Editing a minibinder against RimM

The target is the PRC barrel domain of ribosome maturation factor RimM from Rhodospirillum rubrum.

Target sequence: EDEYYHADLIGLPVDLVDGGRLGVVHSVHDFGAGDMLEVTLAQGRRSVLLPFTKAVVPLVDVKAGRLVADPPLGL

Starting binder sequence: SNPNVDEKYARRVLKELYRRIMSGEKEVKGEIELKDGRIVHVKIEKLSDNVYEVSLYLEKESGEKVLIKKITAEEPLIEVALGIFFRLILEIQ

A model of the two together, with the target as the first chain:
């Protein structure tokens, strides 16, 4: 069972399942029926919003200080 | 709060853009004129069946448009992206 607070995720790198760096967690939003991540890309003025689910974010590793994402097609 | 921003008007513009894009338009644009004469531009563009790009620009009095933020999101999250934009608009200096 995963035990972490949303605040612990802010600032952590988000890597892609296929390799490379998507960006950094900017915020976590509570969306009623589920949470979502705002990930700021390298440019800083571009972000992606991802559903915070096991399918889209298969790994949350607070101890290692990183997340791994498999974002939707078109990112 | 921001003295240059009419919050009710800004919110109404964003809500109307949301309604238009969800009604099937592929690209919608809106403008929010600030009390100091600058113009905020908001665009929502459908990139694919479920993926949208939402963009926020500030047009200076000179006519120069400066990107504030661009967010890529799936359809259910468009409204969240516009909420983020509303907060950013209130923070414009």
């Amino acid at each position: 069972e995963d035990e972490y607070y949303h605040a612990d995720l802010i600032g952590l790198p988000v890597d892609l399942v296929d390799g490379g760096r998507l960006g950094v967690v900017h915020s976590v939003h509570d969306f009623g029926a589920g949470d979502m991540l705002e990930v700021t890309l390298a440019q800083g003025r571009r972000s992606v919003l991802l559903p915070f689910t096991k399918a889209v974010v298969p790994l949350v590793d607070v101890k290692a200080g990183r997340l791994v994402a498999d974002p939707p097609l078109g990112l | 709060s921001n003295p240059n921003v009419d919050e009710k008007y800004a919110r109404r513009v964003l809500k109307e853009l949301y309604r238009r894009i969800m009604s099937g338009e592929k690209e919608v644009k809106g403008e929010i004129e600030l009390k100091d004469g600058r113009i905020v531009h908001v665009k929502i563009e459908k990139l694919s069946d479920n993926v949208y790009e939402v963009s926020l620009y500030l047009e200076k009095e000179s006519g120069e448009k400066v990107l504030i933020k661009k967010i890529t999101a799936e359809e259910p999250l468009i409204e969240v992206a516009l909420g983020i934009f509303f907060r950013l608009i209130l923070e414009i200096q």

All structures and outcomes described here are predictions from a structural model and have not been checked by experiment.

Problem: How does a candidate with the binder edits K70->E/T72->D compare with the starting design?

Solution: Predicted binding is about unchanged, so the start remains the running best. Binder K70 places a positive charge near target R46. E70 removes that repulsion, and D72 adds a salt bridge to the same arginine. However, position 70 loses its backbone hydrogen bond to target R45, and binder A73 leaves target L49. Contact with target L75 passes from binder position 72 to V51. The gains and losses may cancel.

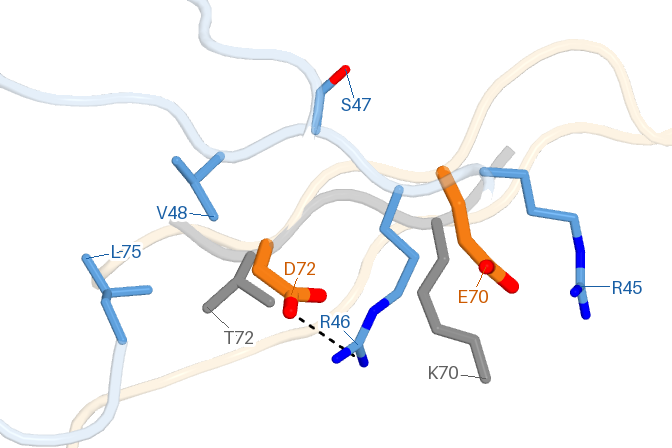
Binder edits K70->E/T72->D near target R45, R46, S47 and L75, with old side chains gray, new ones orange and target residues blue. Each close-up shows one of several predicted models, with close polar atoms joined by dashes; the text goes by what most predictions agree on, which may be fewer bonds.

Problem: What does K69->N do in the binder's fourth strand?

Solution: Predicted binding is reduced, and the edit is dropped. K69 forms a salt bridge with target E38 and a hydrogen bond with target S47. Asparagine is shorter and neutral, so it cannot preserve the charge pair. That may be why the model cannot place this candidate reliably.

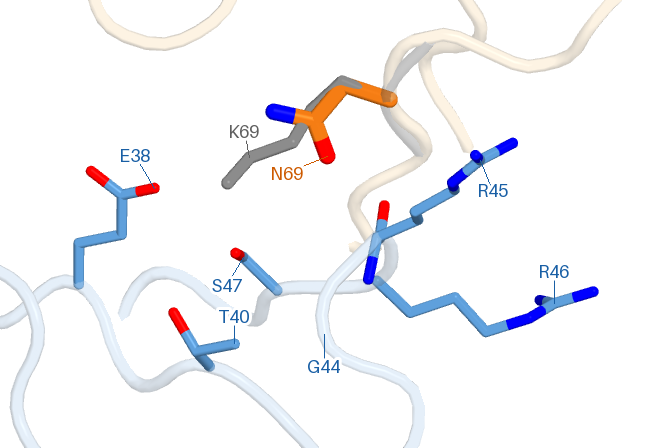
Binder K69->N, overlaid on the earlier design's pose, near target E38 and S47.

Problem: How does the binder fare with K69->D/A73->W?

Solution: It comes out far behind in the prediction, with no dependable docking. Aspartate would face target E38 with a like charge, while tryptophan would need much more room where binder A73 meets target L49. Either could hurt, and this candidate does not separate them.

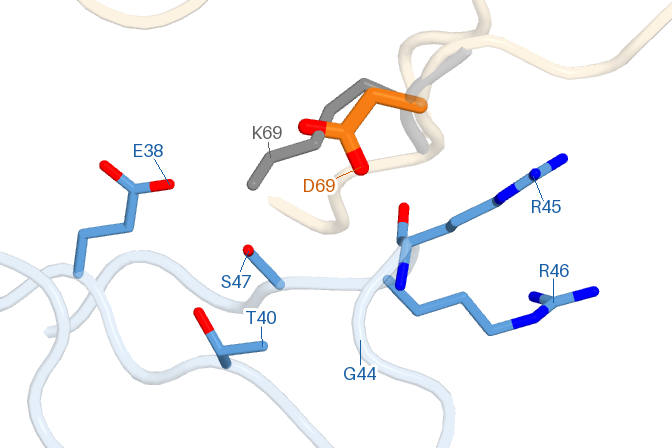
Binder K69->D, overlaid on the earlier design's pose, near target E38 and S47.

Problem: What happens with K69->S?

Solution: The candidate is much less likely to bind, by the model, and its placement is uncertain. Serine can form hydrogen bonds but has neither the reach nor the charge to pair with target E38 as lysine does. Every candidate that replaces binder K69 falls behind, suggesting that this salt bridge helps anchor the strand.

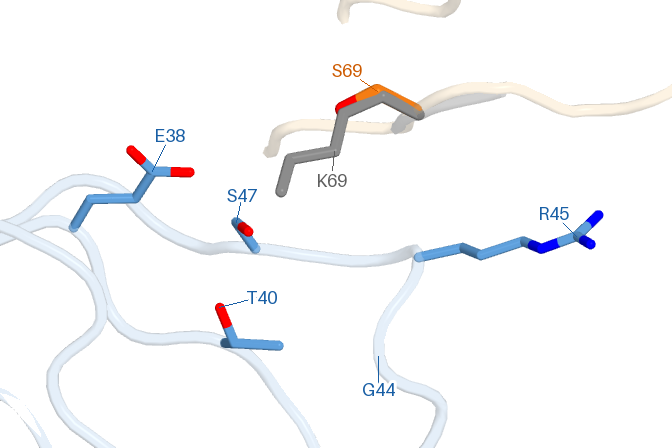
Binder K69->S, overlaid on the earlier design's pose, beside target E38, T40 and S47.

Problem: What is the effect of E74->Q, farther along the same binder strand?

Solution: Predicted binding is improved, and this candidate becomes the running best. E74 rests against target P72, whereas Q74 touches both P72 and L75 in that target loop. Glutamine has nearly the same shape without the charge, which probably suits these nonpolar neighbors better.

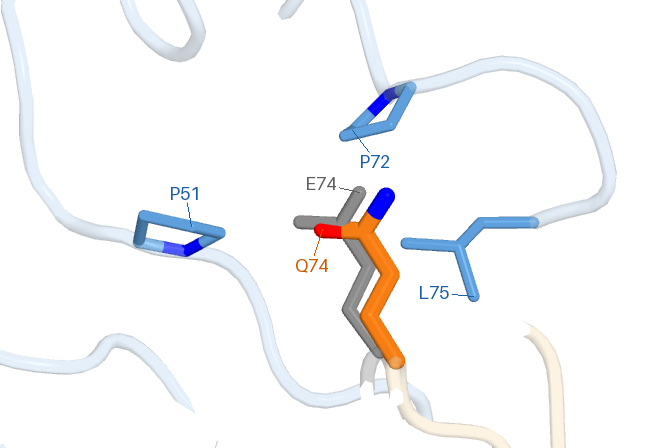
Binder E74->Q with target P51, P72 and L75.

Problem: With Q74 in place, how does L67->Y/T72->L compare?

Solution: It comes out about level, and neither edit is kept. Binder L72 retains the backbone hydrogen bonds to target S47 and L49, trading side-chain contact with target L75 for R46 and V48. Binder Y67 loses leucine's hold on target R45, and binder K70 loses its backbone bond there too. New packing may offset the looser grip on R45.

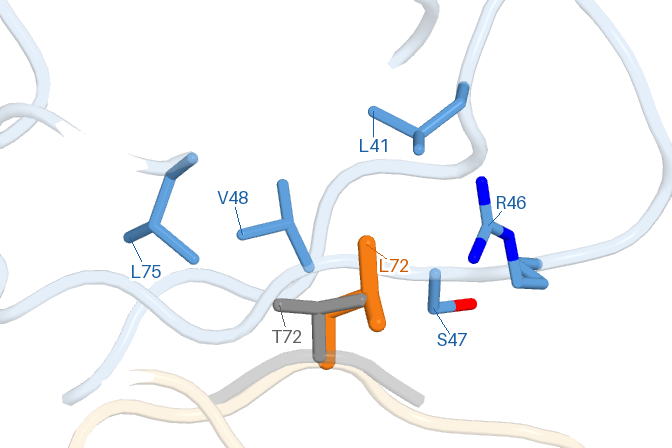
Binder T72->L among target R46, S47, V48 and L75.

Problem: What does V66->A do?

Solution: Predicted binding is essentially unchanged, and the running best stands. Binder V66 only grazes target R45, and alanine makes no lasting contact, so there seems to be little to lose here.

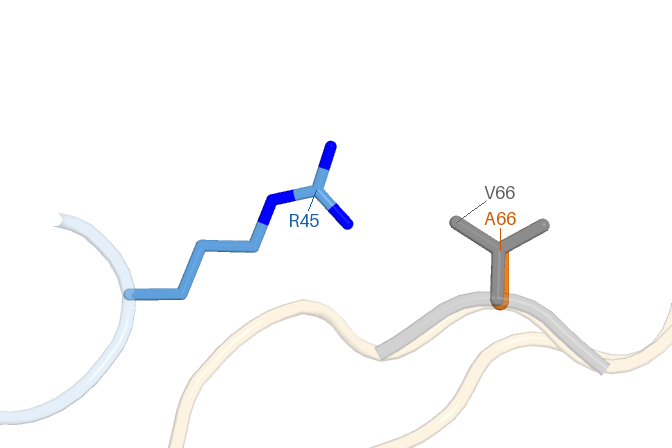
Binder V66->A beside target R45.

Problem: How does the prediction respond to I71->Y?

Solution: Predicted binding is sharply reduced, so isoleucine stays. Binder I71 lies against target L49, between binder K70 and T72, whose backbones pair with the target. With tyrosine, the model finds no convincing arrangement. The larger ring and its polar hydroxyl may not fit where the strands meet.

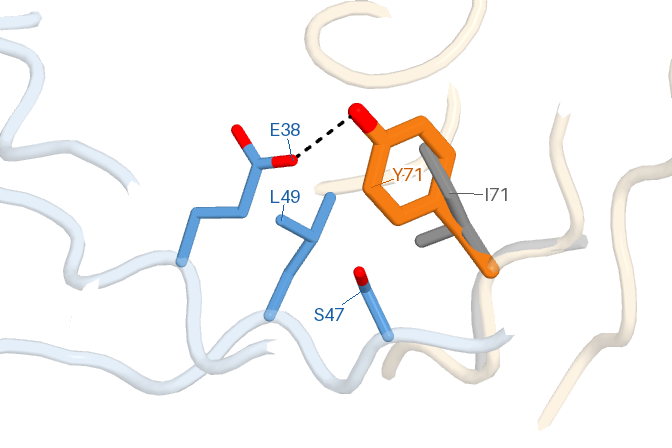
Binder I71->Y with target E38, S47 and L49.

Problem: What comes of G83->L in the binder's second helix?

Solution: This candidate comes out ahead in the prediction and is the new running best. Glycine has no stable contact with the target, while leucine reaches target F31, and binder V80 picks up contact with target M36. Covering these hydrophobic side chains is a plausible benefit. Leucine also favors a helix more than glycine does.

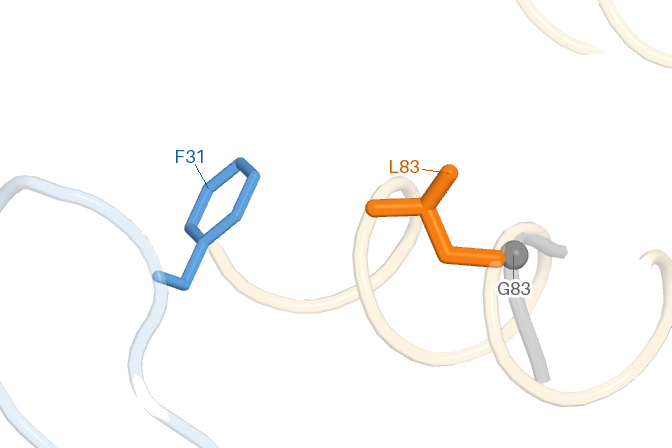
Binder G83->L beside target F31.

Problem: Where does S48->G/P76->Y leave the binder?

Solution: It is about as likely to bind as before, by the model, and the edits are set aside. Binder position 48 stays off the interface with either residue. Y76 reaches target P51, where the original proline has no consistent contact, but this brings the pair of edits no net advantage.

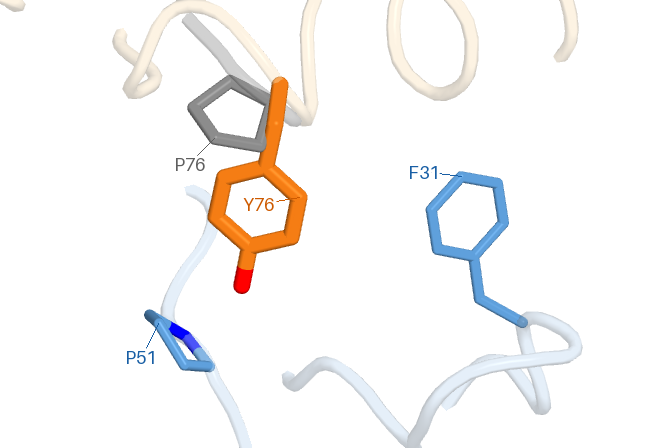
Binder P76->Y with target F31 and P51.

Problem: What does E53->I do in the binder's third strand?

Solution: The candidate falls far behind in the prediction and is discarded. E53 forms a salt bridge with target R46, which isoleucine cannot replace. Binder K70 also loses contact with that arginine, and binder L67 no longer leans on target R45. The glutamate may hold this positively charged stretch of the target against the binder.

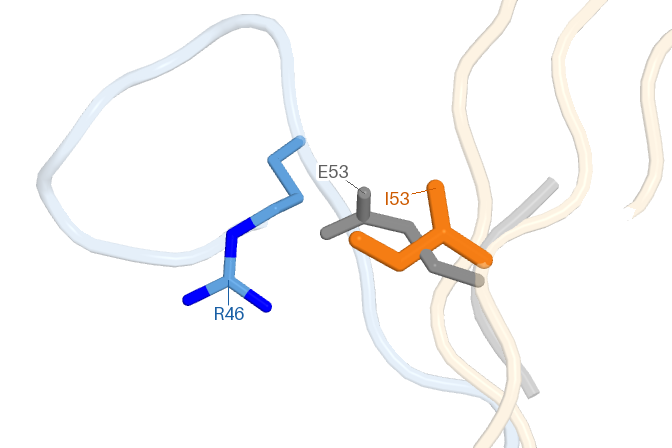
Binder E53->I beside target R46.

Problem: How does V51->L/L83->P fare?

Solution: Predicted binding is greatly reduced, and neither edit is carried forward. Binder L51 keeps valine's contact with target G74 and adds target L75. However, P83 gives up target F31, and neighboring binder I84 loses target L49. Proline tends to disrupt helices, making it the likelier cause, although neither edit is tested alone.

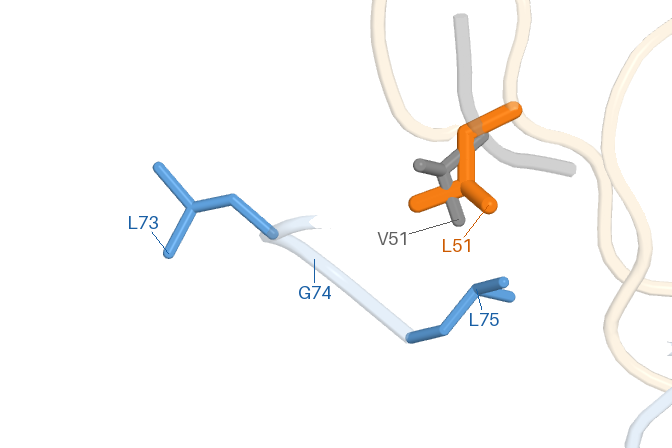
Binder V51->L with target L73, G74 and L75.

Problem: What is the result of L67->A/V80->L?

Solution: The candidate is more likely to bind, by the model, and takes over as the running best. Binder L80 keeps valine's contacts with target F31, M36 and L49 and extends to H29, while binder L77 gains target F31. At binder position 67, packing against target R45 gives way to a backbone hydrogen bond with it. Fuller coverage of the hydrophobic patch may explain the gain, but the result belongs to both edits together.

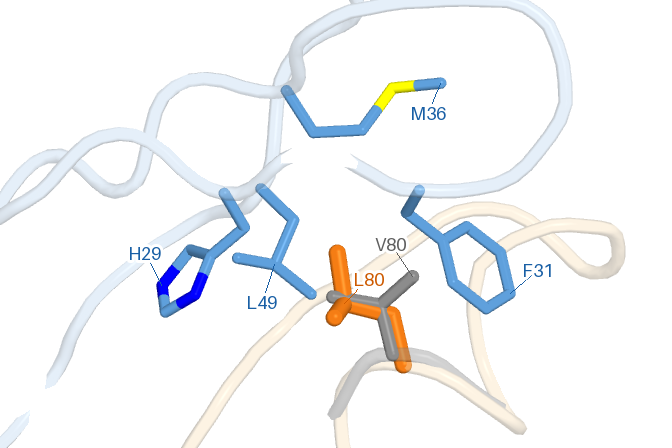
Binder V80->L among target H29, F31, M36 and L49.

Problem: What happens when A67->L/P76->Y is applied to that design?

Solution: Predicted binding is improved, and both edits join the running best. The restored binder L67 lies against target R45 and keeps the backbone hydrogen bond. Binder P76 only brushes target F31, whereas Y76 settles on target M36. These additions may outweigh the contact lost between binder Q74 and target L75. Tyrosine cannot take sole credit, especially as the earlier candidate containing it comes out level.

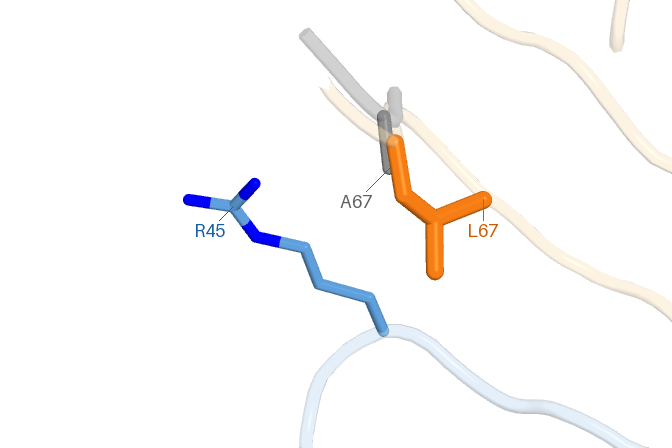
Binder A67->L beside target R45.

Problem: What does L77->A do to the binder?

Solution: The prediction is roughly unchanged, and leucine is retained. L77 sits against target F31, M36 and L49, all of which alanine only skims. Elsewhere, binder Y76 gains target F31 as binder E79 loses it, and binder Q74 regains target L75. These shifts may compensate for the smaller side chain.

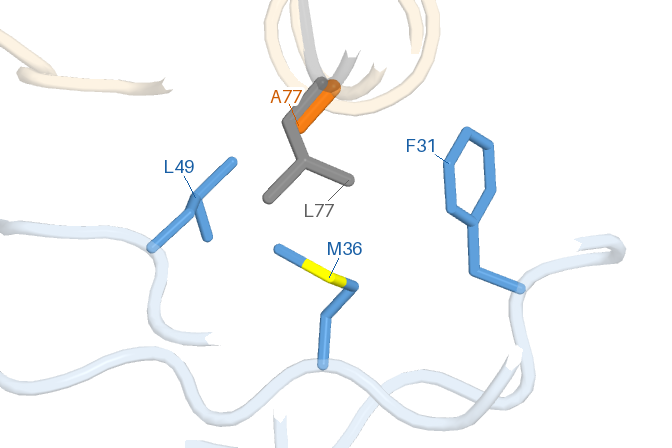
Binder L77->A with target F31, M36 and L49.

Problem: How does E33->P in the binder's first strand compare?

Solution: Predicted binding stays about the same, and the edit is not adopted. Neither residue makes a persistent contact with the target. Proline can disturb a strand, but no cost is apparent here.

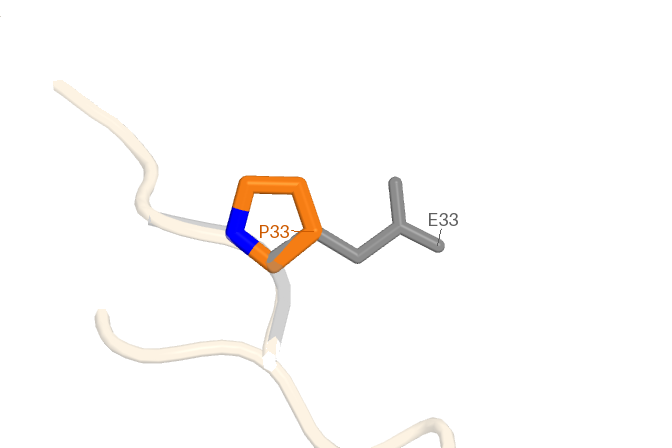
Binder E33->P, with no target residue near enough to draw.

Problem: What follows from the charge reversal E79->K?

Solution: The candidate comes out behind in the prediction, so glutamate stays. Binder E79 rests on target F31, which lysine scarcely reaches. That loss may contribute, but the contacts do not fully explain the result, since L77->A loses the same contact without falling behind.

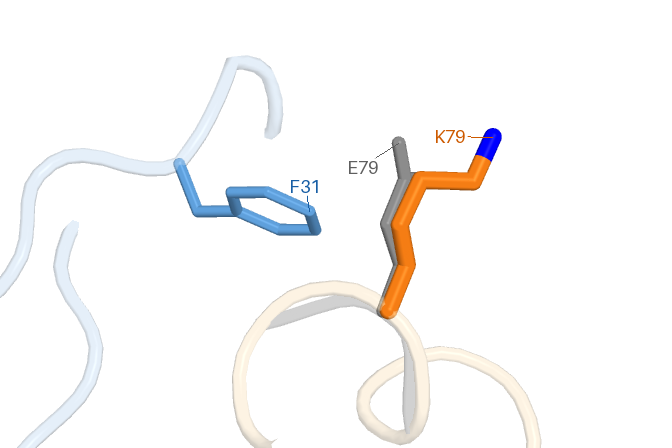
Binder E79->K beside target F31.

Problem: How does the binder fare with L80->V/E91->S?

Solution: It is much less likely to bind, by the model, and the running best stands. Binder V80 still touches target F31 and L49 but loses H29 and M36, and binder E79 comes away from target F31. Binder position 91 has no regular target contact either way. The shorter side chain at 80 is therefore the likelier cause, though an indirect effect of S91 remains possible.

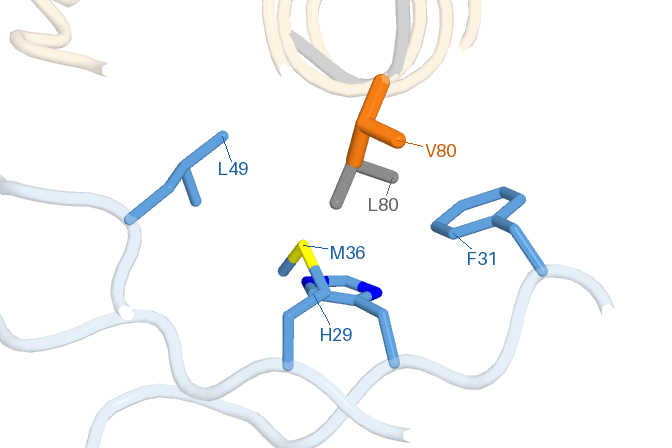
Binder L80->V among target H29, F31, M36 and L49.

The overall best design carries E74->Q/P76->Y/V80->L/G83->L. It comes out far ahead of the start in the prediction, with a confidently modelled interface.

Final binder sequence: SNPNVDEKYARRVLKELYRRIMSGEKEVKGEIELKDGRIVHVKIEKLSDNVYEVSLYLEKESGEKVLIKKITAQEYLIELALLIFFRLILEIQ

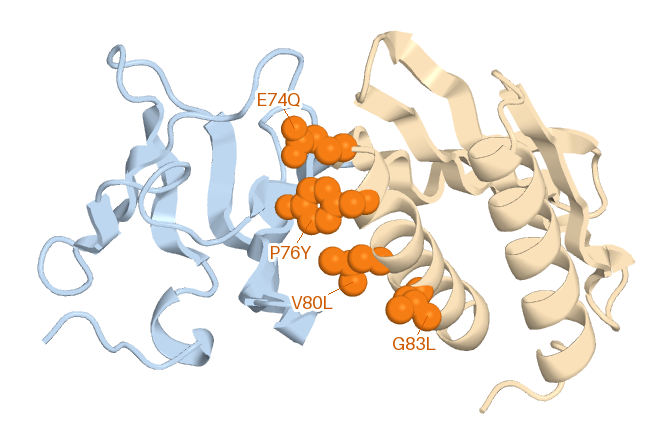
The whole final complex, with the target pale blue, the binder pale orange and side chains that differ from the start as orange spheres.

Against this target, the predictions favor a binder strand that pairs with target R45, S47 and L49 through the backbone at positions 70 and 72. They favor complementary charges around it, with a long positive side chain at binder 69 for target E38 and a negative one at binder 53 for target R46. Along the strand, binder L67 lies on target R45, aliphatic I71 on target L49, and neutral Q74 on target P72.

On the binder helix, the predictions favor substantial hydrophobic side chains facing target H29, F31, M36 and L49. Binder L80 spans this patch, supported by Y76, L77, E79 and I84, although position 77 tolerates alanine. Leucine is also preferred to glycine at binder 83, even though it is not among the steady contacts in the final complex.

The binder changes to avoid, by the model, are removing either salt bridge, putting tyrosine at 71 and reversing the charge at 79. Proline at 83, valine at 80 and tryptophan at 73 are also suspect, though the evidence against them comes only from paired edits.